# An antibody Fv against a streptococcal YopX domain

The target is a YopX domain-containing protein from Streptococcus: MRVPKFRTWVKDEKRMLPVGDLDSSYKTTYLEESNGYRCERFFDEIELMEFTGLKDKNGVEICEGDIVKHKYICDGTFYTEAVIYDKNYASFGLKAKHGTIFYFVELNNDGLSSLEVIGNIWENKDLLGE

The starting Fv has heavy (HC) and light (LC) variable domains: VH: EVQLQESGAELMKPGASVKISCKATGYTSDDHHMEWIKQRPGHSLEWIGEIRVGKGKAYYNEKVKGKVTFTADASSNTAYMQLSSLTSEDSAVYYCARPFHPGDYWGQGTTLTVSS VL: DIELTQSPATLSVTPGDSVSLSCRASQSVGRHIHWYQQKSHESPRLLIKYGQEITSGIPSRFSGSGSGTDFTLSINSVETEDFGVYFCQQKYNGISTFGGGTKLDIK

Backbone model:
């Protein structure tokens, strides 16, 4: 059984926190502070991101909004792209500059083994360029 | 229909310890929390901390560290607060509560009187 | 620690008057302010949660406003059952604090 895992960007505080619990009735999340206390935030106070279930080449868990280096199948060149969830295909992938999405389920072992998380779109948005 | 029933009033001597109970009925989940709040006569409400009853994890106001211990019995849905080394400063009404989420539930309050 | 400062400490009014009670936080708490009424020898009663959400069963003459650091509880046309003490509460970062209270007295 798949158990979804999340993290959040707290907009006004500009910090990343792990999720403890979700409360769909009140549209809130319970986040864990570094001191172990839990705090409540509404969904509109945060950006909620789901972990993909994959790890990069260094064992780092890959999450929505991560900025990832990966090796293209066609030419072997490394590119830096953001992890997105594409609702139209119910799948996580890497969004290229031209709008093409490289879905993780379609990467071969060489592509998957090349993945390296180097940042995220909230703390390191300049890594993507334009 | 959550109802919180606290143990009865206590008259204690300085230096003693006391344990106040709060029994919850009407919960349908085994994972809930209980907050404890102190009110001295003529004073505001003071948050003491909380316990997650199903997990047994307690969180304390730093100002009461070493004075207060929370425990819980998930099978009877009862939370406990123990106060040690009692002084006259501990004379107050003590509430167990879930004060704003998911509802507005308060115990009736336990009056503690510490008298020499 | 996030301190809540309530003003005024006491407010004497005649039934039918409209009043506003202030709660100021020492740092931003977003919308995470809750308002309670406490009558003599009773447990507190929640009026407003998350700054503006009125609790079921609370008369519509009560309303809450504000965000960040400055919050207001308003009572439009005070009734005799409204006299008592009003507290604000925050629980923004897991640690809760209450304001000192505003006593609403009959003039």
């Amino acid at each position: 059984m798949r158990v979804p895992k999340f993290r959040t960007w707290v907009k006004d505080e500009k910090r990343m926190l792990p999720v403890g619990d979700l409360d769909s009735s009140y549209k809130t999340t319970y986040l864990e502070e570094s001191n172990g206390y839990r705090c409540e935030r509404f969904f509109d106070e945060i950006e909620l991101m789901e972990f993909t279930g994959l790890k990069d080449k260094n064992g780092v868990e890959i999450c929505e909004g991560d900025i990832v280096k990966h090796k293209y199948i066609c030419d072997g060149t490394f590119y830096t792209e953001a992890v997105i969830y594409d609702k139209n295909y119910a799948s996580f992938g890497l969004k290229a500059k031209h709008g093409t999405i490289f879905y993780f389920v379609e990467l071969n072992n060489d592509g998957l083994s090349s993945l390296e998380v180097i940042g995220n779109i909230w703390e390191n948005k300049d890594l993507l360029g334009e | 229909e959550v109802q919180l029933q606290e143990s009865g009033a206590e008259l204690m001597k300085p230096g003693a310890s006391v344990k106040i109970s709060c029994k919850a009925t009407g919960y349908t989940s085994d994972d809930h929390h209980m907050e404890w709040i102190k009110q001295r006569p003529g004073h505001s409400l003071e948050w003491i901390g909380e316990i997650r009853v199903g997990k047994g994890k307690a969180y304390y106001n730093e100002k009461v560290k070493g004075k207060v211990t929370f425990t819980a019995d998930a099978s009877s849905n009862t939370a406990y607060m123990q106060l040690s080394s009692l002084t006259s400063e501990d004379s107050a009404v003590y509430y167990c509560a879930r004060p704003f989420h998911p509802g507005d539930y308060w115990g009736q309050g336990t009056t503690l009187t510490v008298s020499s | 620690d996030i301190e809540l400062t309530q003003s005024p400490a006491t407010l004497s009014v005649t039934p039918g008057d409209s009043v506003s009670l202030s709660c100021r936080a020492s740092q931003s708490v977003g919308r995470h302010i809750h308002w309670y009424q406490q009558k003599s020898h009773e447990s507190p009663r929640l009026l407003i949660k998350y700054g503006q959400e009125i609790t079921s069963g609370i008369p519509s003459r009560f309303s809450g406003s504000g965000s960040g650091t400055d919050f207001t509880l308003s009572i439009n046309s005070v009734e005799t059952e409204d006299f008592g003490v009003y507290f604000c509460q925050q629980k923004y970062n897991g640690i809760s604090t209450f304001g000192g209270g505003t006593k609403l007295d009959i003039k």

The site is largely a strand surface running through target Tyr37, Arg38, Glu40, Arg41 and Phe42, bordered by the acids Glu13, Asp21, Asp23, Asp44 and Glu45 and by Tyr26 in a loop. Numbering is sequential along each chain, not by an antibody scheme. All structures and binding outcomes here are computed predictions, and none comes from an assay.

## The light-chain loops and CDR-H3

The first trial is LC R31Y/Y92N. In this variant, the bond with the target is predicted to be far weaker than in the starting design, which remains the working design. LC Arg31 in CDR-L1 lies against target Phe42 and forms a salt bridge with Asp44. LC Tyr92 in CDR-L3 packs against target Glu13 and Arg41 and hydrogen-bonds to both, to Arg41 through its backbone. The variant has no reliable pose, and the two mutations' effects cannot be separated.

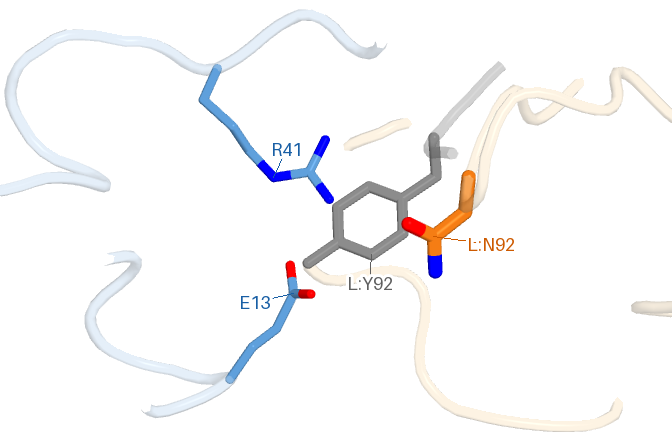
LC Y92N near target Glu13 and Arg41, overlaid on the earlier pose, with the old side chain gray, the new one orange and target residues blue. Each close-up shows one of several predicted models, with close polar atoms joined by dashes; the text counts only contacts that most of the models share.

Following HC P99S, the binder is expected to hold the target about as tightly as the working design. Neither residue at this CDR-H3 position makes a lasting target contact.

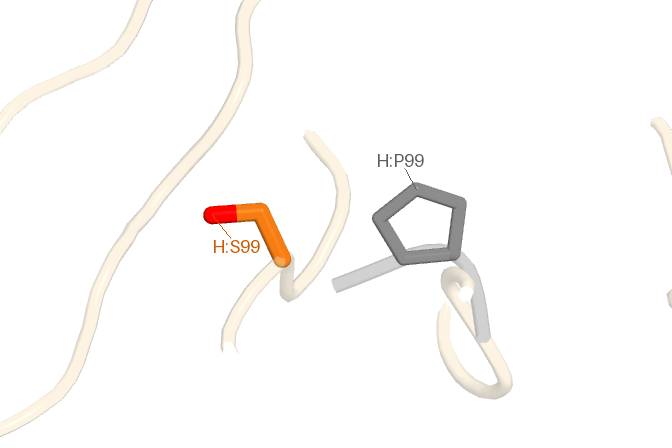
HC P99S, with the old binder overlaid on the new pose and no target residue near enough to draw.

HC R52S/LC Y92E is predicted to be strongly detrimental to binding, and no credible pose emerges. Serine cannot reproduce the salt bridge from HC Arg52 in CDR-H2 to target Asp21, while LC Glu92 would place an acid near target Glu13. Either could contribute.

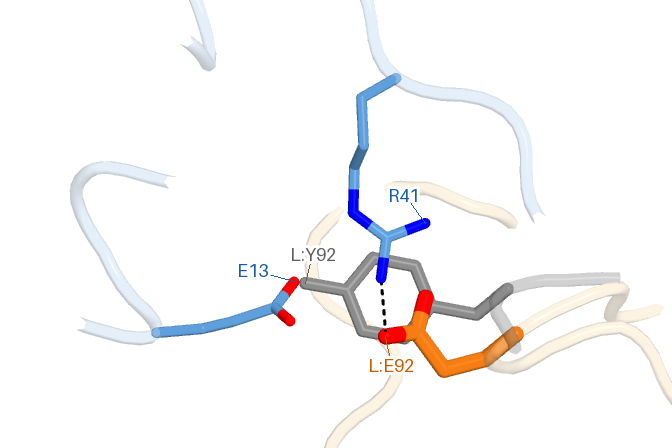
LC Y92E with target Glu13 and Arg41.

In the HC F100K variant, the modelled bond is about as strong as in the working design. HC Phe100 only grazes target Glu40, whereas lysine packs against Asp23 and Tyr30 and forms a salt bridge with Asp23. The cost of desolvating the charges may offset that gain.

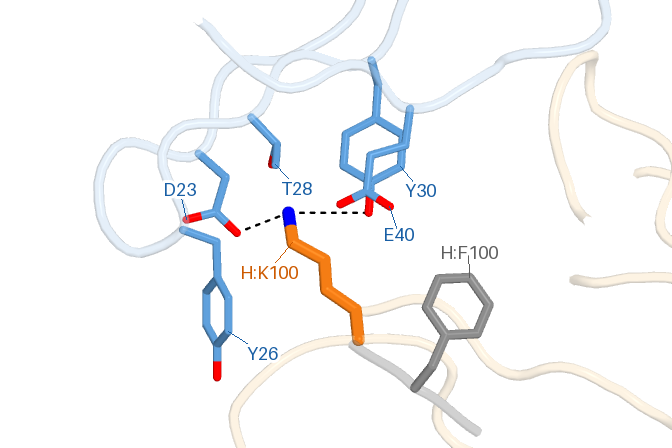
HC F100K near target Asp23, Tyr30 and Glu40, with the old binder overlaid on the new pose.

Following LC R31F, the binder is expected to bind far less tightly, and its pose becomes uncertain. Phenylalanine could in principle pack against target Phe42, but it cannot pair with Asp44. This single mutation suggests that arginine's charge matters, consistent with the earlier variant carrying tyrosine here.

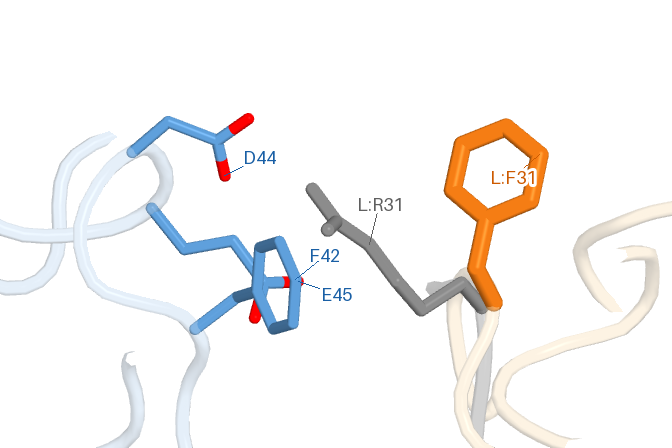
LC R31F with target Phe42, Asp44 and Glu45.

LC Y50H/Y92E is predicted to be highly detrimental. LC Tyr50 in CDR-L2 hydrogen-bonds to target Glu40 and rests against Glu40 and Phe42. The variant has no dependable pose in which to inspect histidine. Loss of LC Tyr92 is a recurring suspect, though not an isolated one.

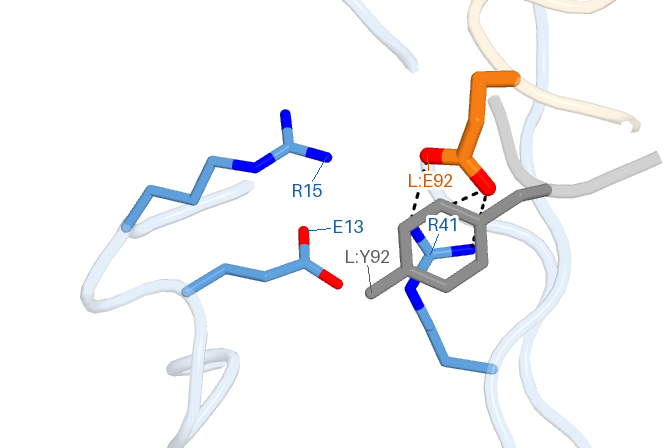
LC Y92E with target Glu13, Arg15 and Arg41.

In the HC H101R variant, the computed bond is about as strong as before. Arginine keeps histidine's hydrogen bond to target Tyr30, packs against Tyr26 and forms salt bridges with Asp23 and Glu40. As at HC 100, added charge pairing brings no clear benefit.

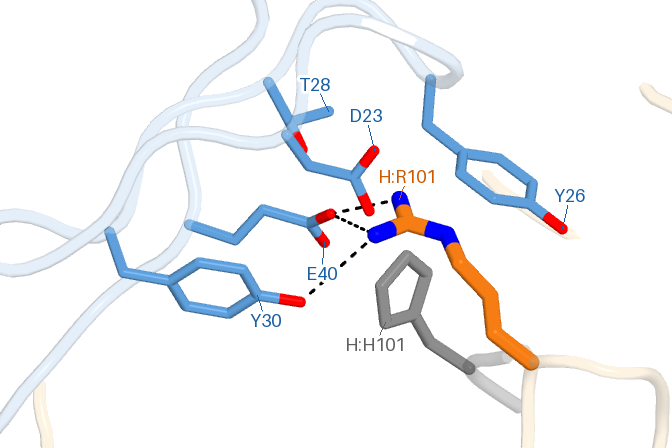
HC H101R with target Asp23, Tyr26, Tyr30 and Glu40.

Following LC Y50P, the binder is expected to bind about as tightly as the working design. Proline keeps contact with target Phe42 but gives up Glu40. The pose shifts: LC Tyr92 leaves target Glu13, while LC Arg31 pairs with Glu45 and HC His33 bonds to Asp21. These exchanges may balance out.

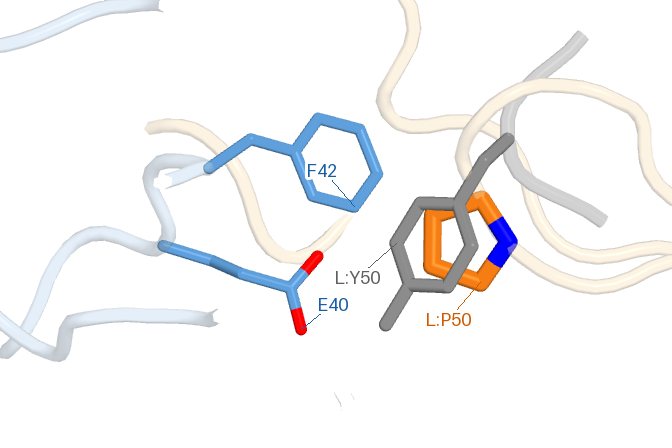
LC Y50P with target Glu40 and Phe42.

HC P102G is predicted to be neutral. Neither residue steadily touches the target, and new contacts elsewhere, from HC Tyr59 to target Gly36 and HC His101 to Glu40, make no evident difference.

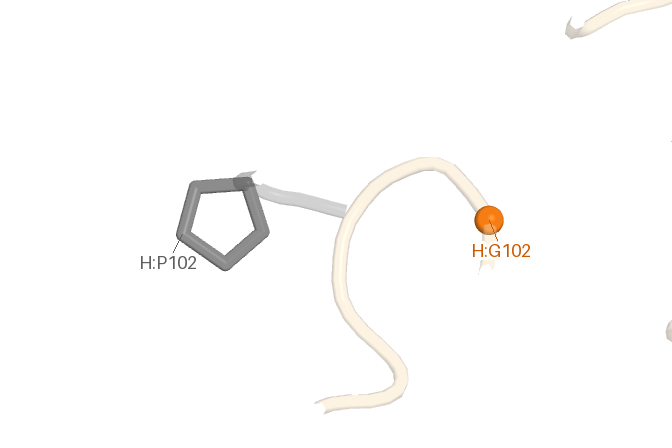
HC P102G, with the old binder overlaid on the new pose and no target residue within drawing range.

In the LC H32V/Y92A variant, the predicted bond is much weaker, with no trustworthy pose. LC His32 in CDR-L1 packs against target Phe42 and hydrogen-bonds to Glu45. Valine cannot make that bond, and alanine lacks tyrosine's reach toward target Glu13 and Arg41, so both mutations are plausible causes. The starting design is still the working design.

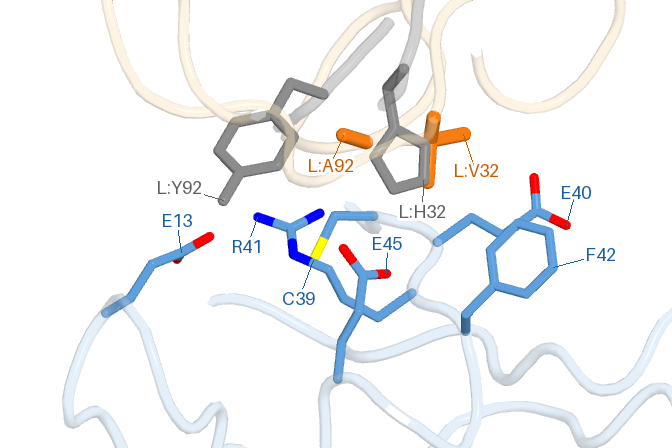
LC H32V/Y92A with target Glu13, Arg41, Phe42 and Glu45.

## Around target Tyr37, Arg38 and Glu40

Following HC H33W/LC I95P, the binder is expected to bind more tightly, and this variant becomes the working design. HC His33 in CDR-H1 has no steady contact, but the larger tryptophan packs against target Arg38, a natural partner for an aromatic ring. LC Pro95 keeps isoleucine's contact with target Tyr37, which HC Trp47 and the backbone of HC Glu62 now also engage. Better enclosure of this strand may explain the gain, but neither mutation can be credited alone.

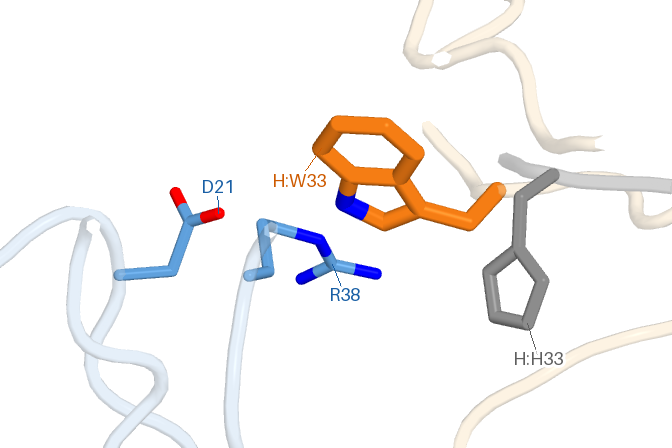
HC H33W with target Asp21 and Arg38.

HC G103D is predicted to be neutral relative to the new working design. Like glycine, aspartate at this CDR-H3 position makes no persistent target contact, which probably explains why its charge is tolerated.

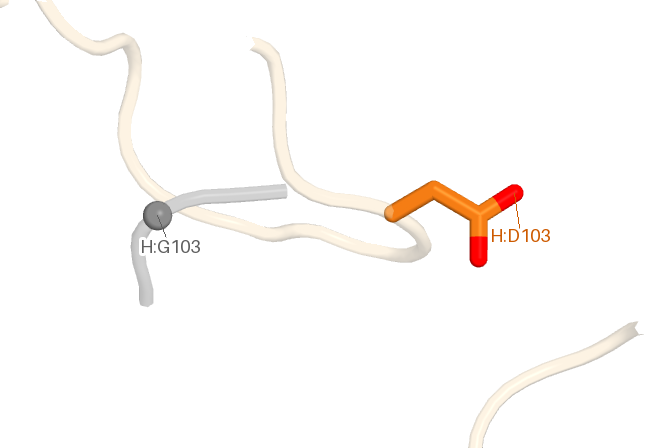
HC G103D, with the old binder overlaid on the new pose and no target residue close enough to show.

In the LC Y50T variant, the modelled bond is about as strong as in the working design. Threonine only brushes target Phe42 and loses Glu40, but LC His32 and His34 now hydrogen-bond to that acid, perhaps compensating. As with proline, the tyrosine ring appears dispensable.

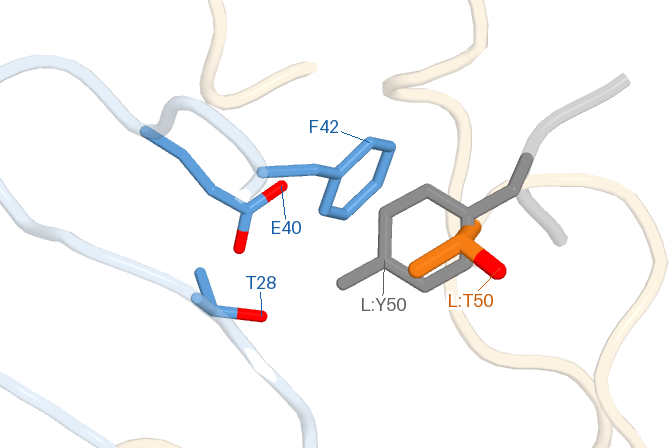
LC Y50T with target Thr28, Glu40 and Phe42.

Following LC G94Q, the binder is expected to bind more tightly, and the mutation joins the working design. Glycine in this CDR-L3 position offers a backbone-to-backbone hydrogen bond with target Arg38. Glutamine keeps it, adds a side-chain bond to the Arg38 backbone and packs against Tyr37 and Arg38. Its amide seems well suited to the strand's available backbone groups. Elsewhere, LC His32 gains a bond to target Glu40.

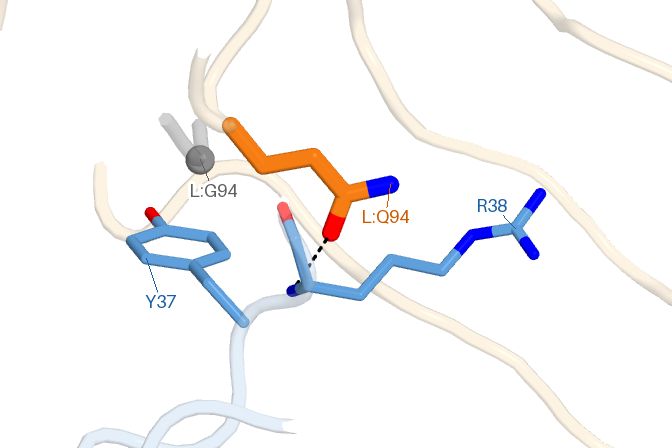
LC G94Q with target Tyr37 and Arg38.

LC P95L is predicted to be strongly detrimental and is not kept. Leucine loses proline's packing against target Tyr37, and hydrogen bonds from HC Tyr59, Glu62 and Phe100 also disappear. Since isoleucine could reach Tyr37 in the starting design, side-chain shape or loop conformation probably matters more than hydrophobicity alone.

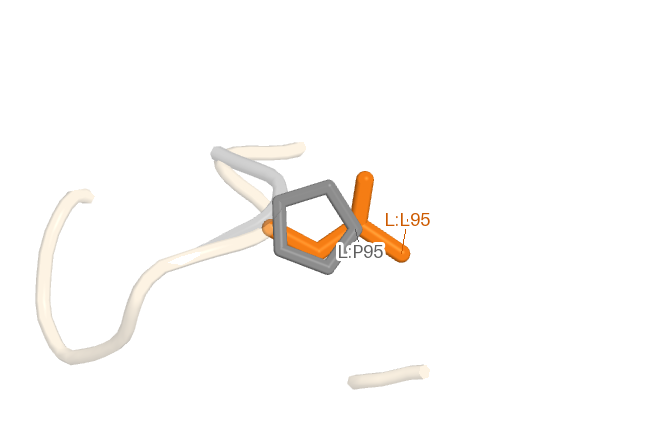
LC P95L, with the old binder overlaid on the new pose and no target residue near enough to appear.

## Around target Tyr26 and Phe42

In the LC Y50R variant, the predicted bond is stronger, and this becomes the working design. Arginine keeps tyrosine's packing against target Tyr26 and Phe42 but trades the Glu40 contacts for a hydrogen bond to the Tyr26 backbone. Its length and hydrogen-bond donors may give it a hold on this loop that proline and threonine lack. Meanwhile, target Asp21 exchanges its salt bridge with HC Arg52 for a hydrogen bond with HC Trp33.

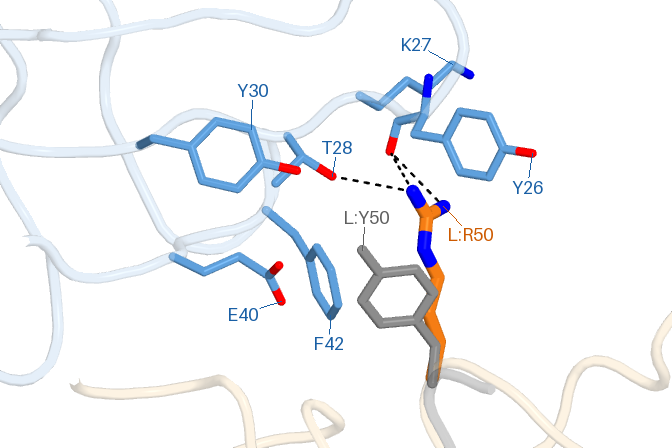
LC Y50R with target Tyr26, Glu40 and Phe42.

Following LC H32E, the binder is expected to bind far less tightly, so histidine stays. LC His32 hydrogen-bonds to target Glu40 and Glu45 and packs against both, as well as Arg41 and Phe42. Glutamate retains only the Phe42 contact and brings a negative charge close to Glu45. Repulsion and lost hydrogen bonds are the likely causes.

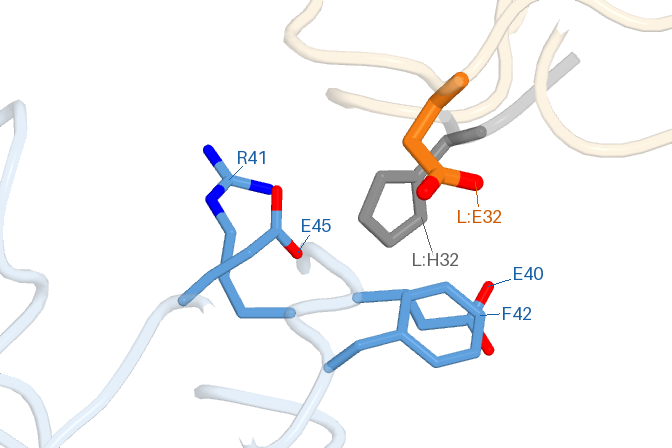
LC H32E with target Glu40, Arg41, Phe42 and Glu45.

## The assembled interface

The best design carries HC H33W and LC Y50R/G94Q/I95P: VH: EVQLQESGAELMKPGASVKISCKATGYTSDDHWMEWIKQRPGHSLEWIGEIRVGKGKAYYNEKVKGKVTFTADASSNTAYMQLSSLTSEDSAVYYCARPFHPGDYWGQGTTLTVSS VL: DIELTQSPATLSVTPGDSVSLSCRASQSVGRHIHWYQQKSHESPRLLIKRGQEITSGIPSRFSGSGSGTDFTLSINSVETEDFGVYFCQQKYNQPSTFGGGTKLDIK

It is predicted to bind far better than the starting design, with moderate confidence in the modelled interface.

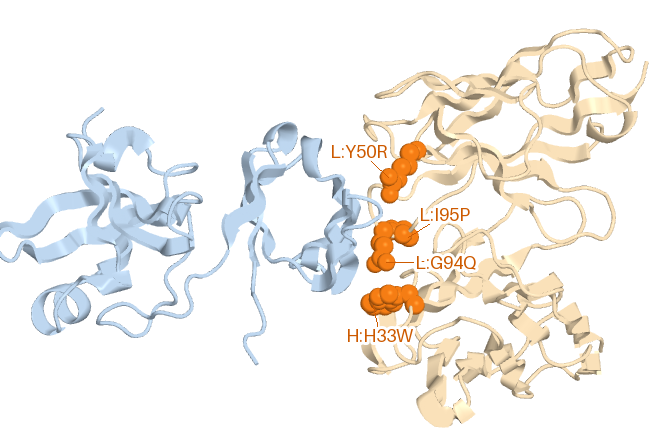
The final complex, with the target pale blue, the binder pale orange and side chains that differ from the start as orange spheres.

At the target's acidic patch around Phe42, the predictions favor a positive charge at LC 31 for Asp44 and a hydrogen-bond donor, histidine, at LC 32 for Glu40 and Glu45. LC 50 tolerates smaller residues but does best with arginine reaching the Tyr26 backbone.

Along the strand, they favor glutamine at LC 94 for the target Arg38 backbone, together with proline at LC 95 against Tyr37 and tryptophan at HC 33 against Arg38. HC Tyr59 packs on the same stretch, and HC Glu50 pairs with Arg38. LC Tyr92 is worth keeping beside target Glu13 and Arg41, although it is only ever replaced alongside another mutation.

The predictions argue against an uncharged aromatic at LC 31, an acid at LC 32 and leucine at LC 95. The mutations tried at HC 99 to 103 bring no clear predicted gain, even when they add salt bridges.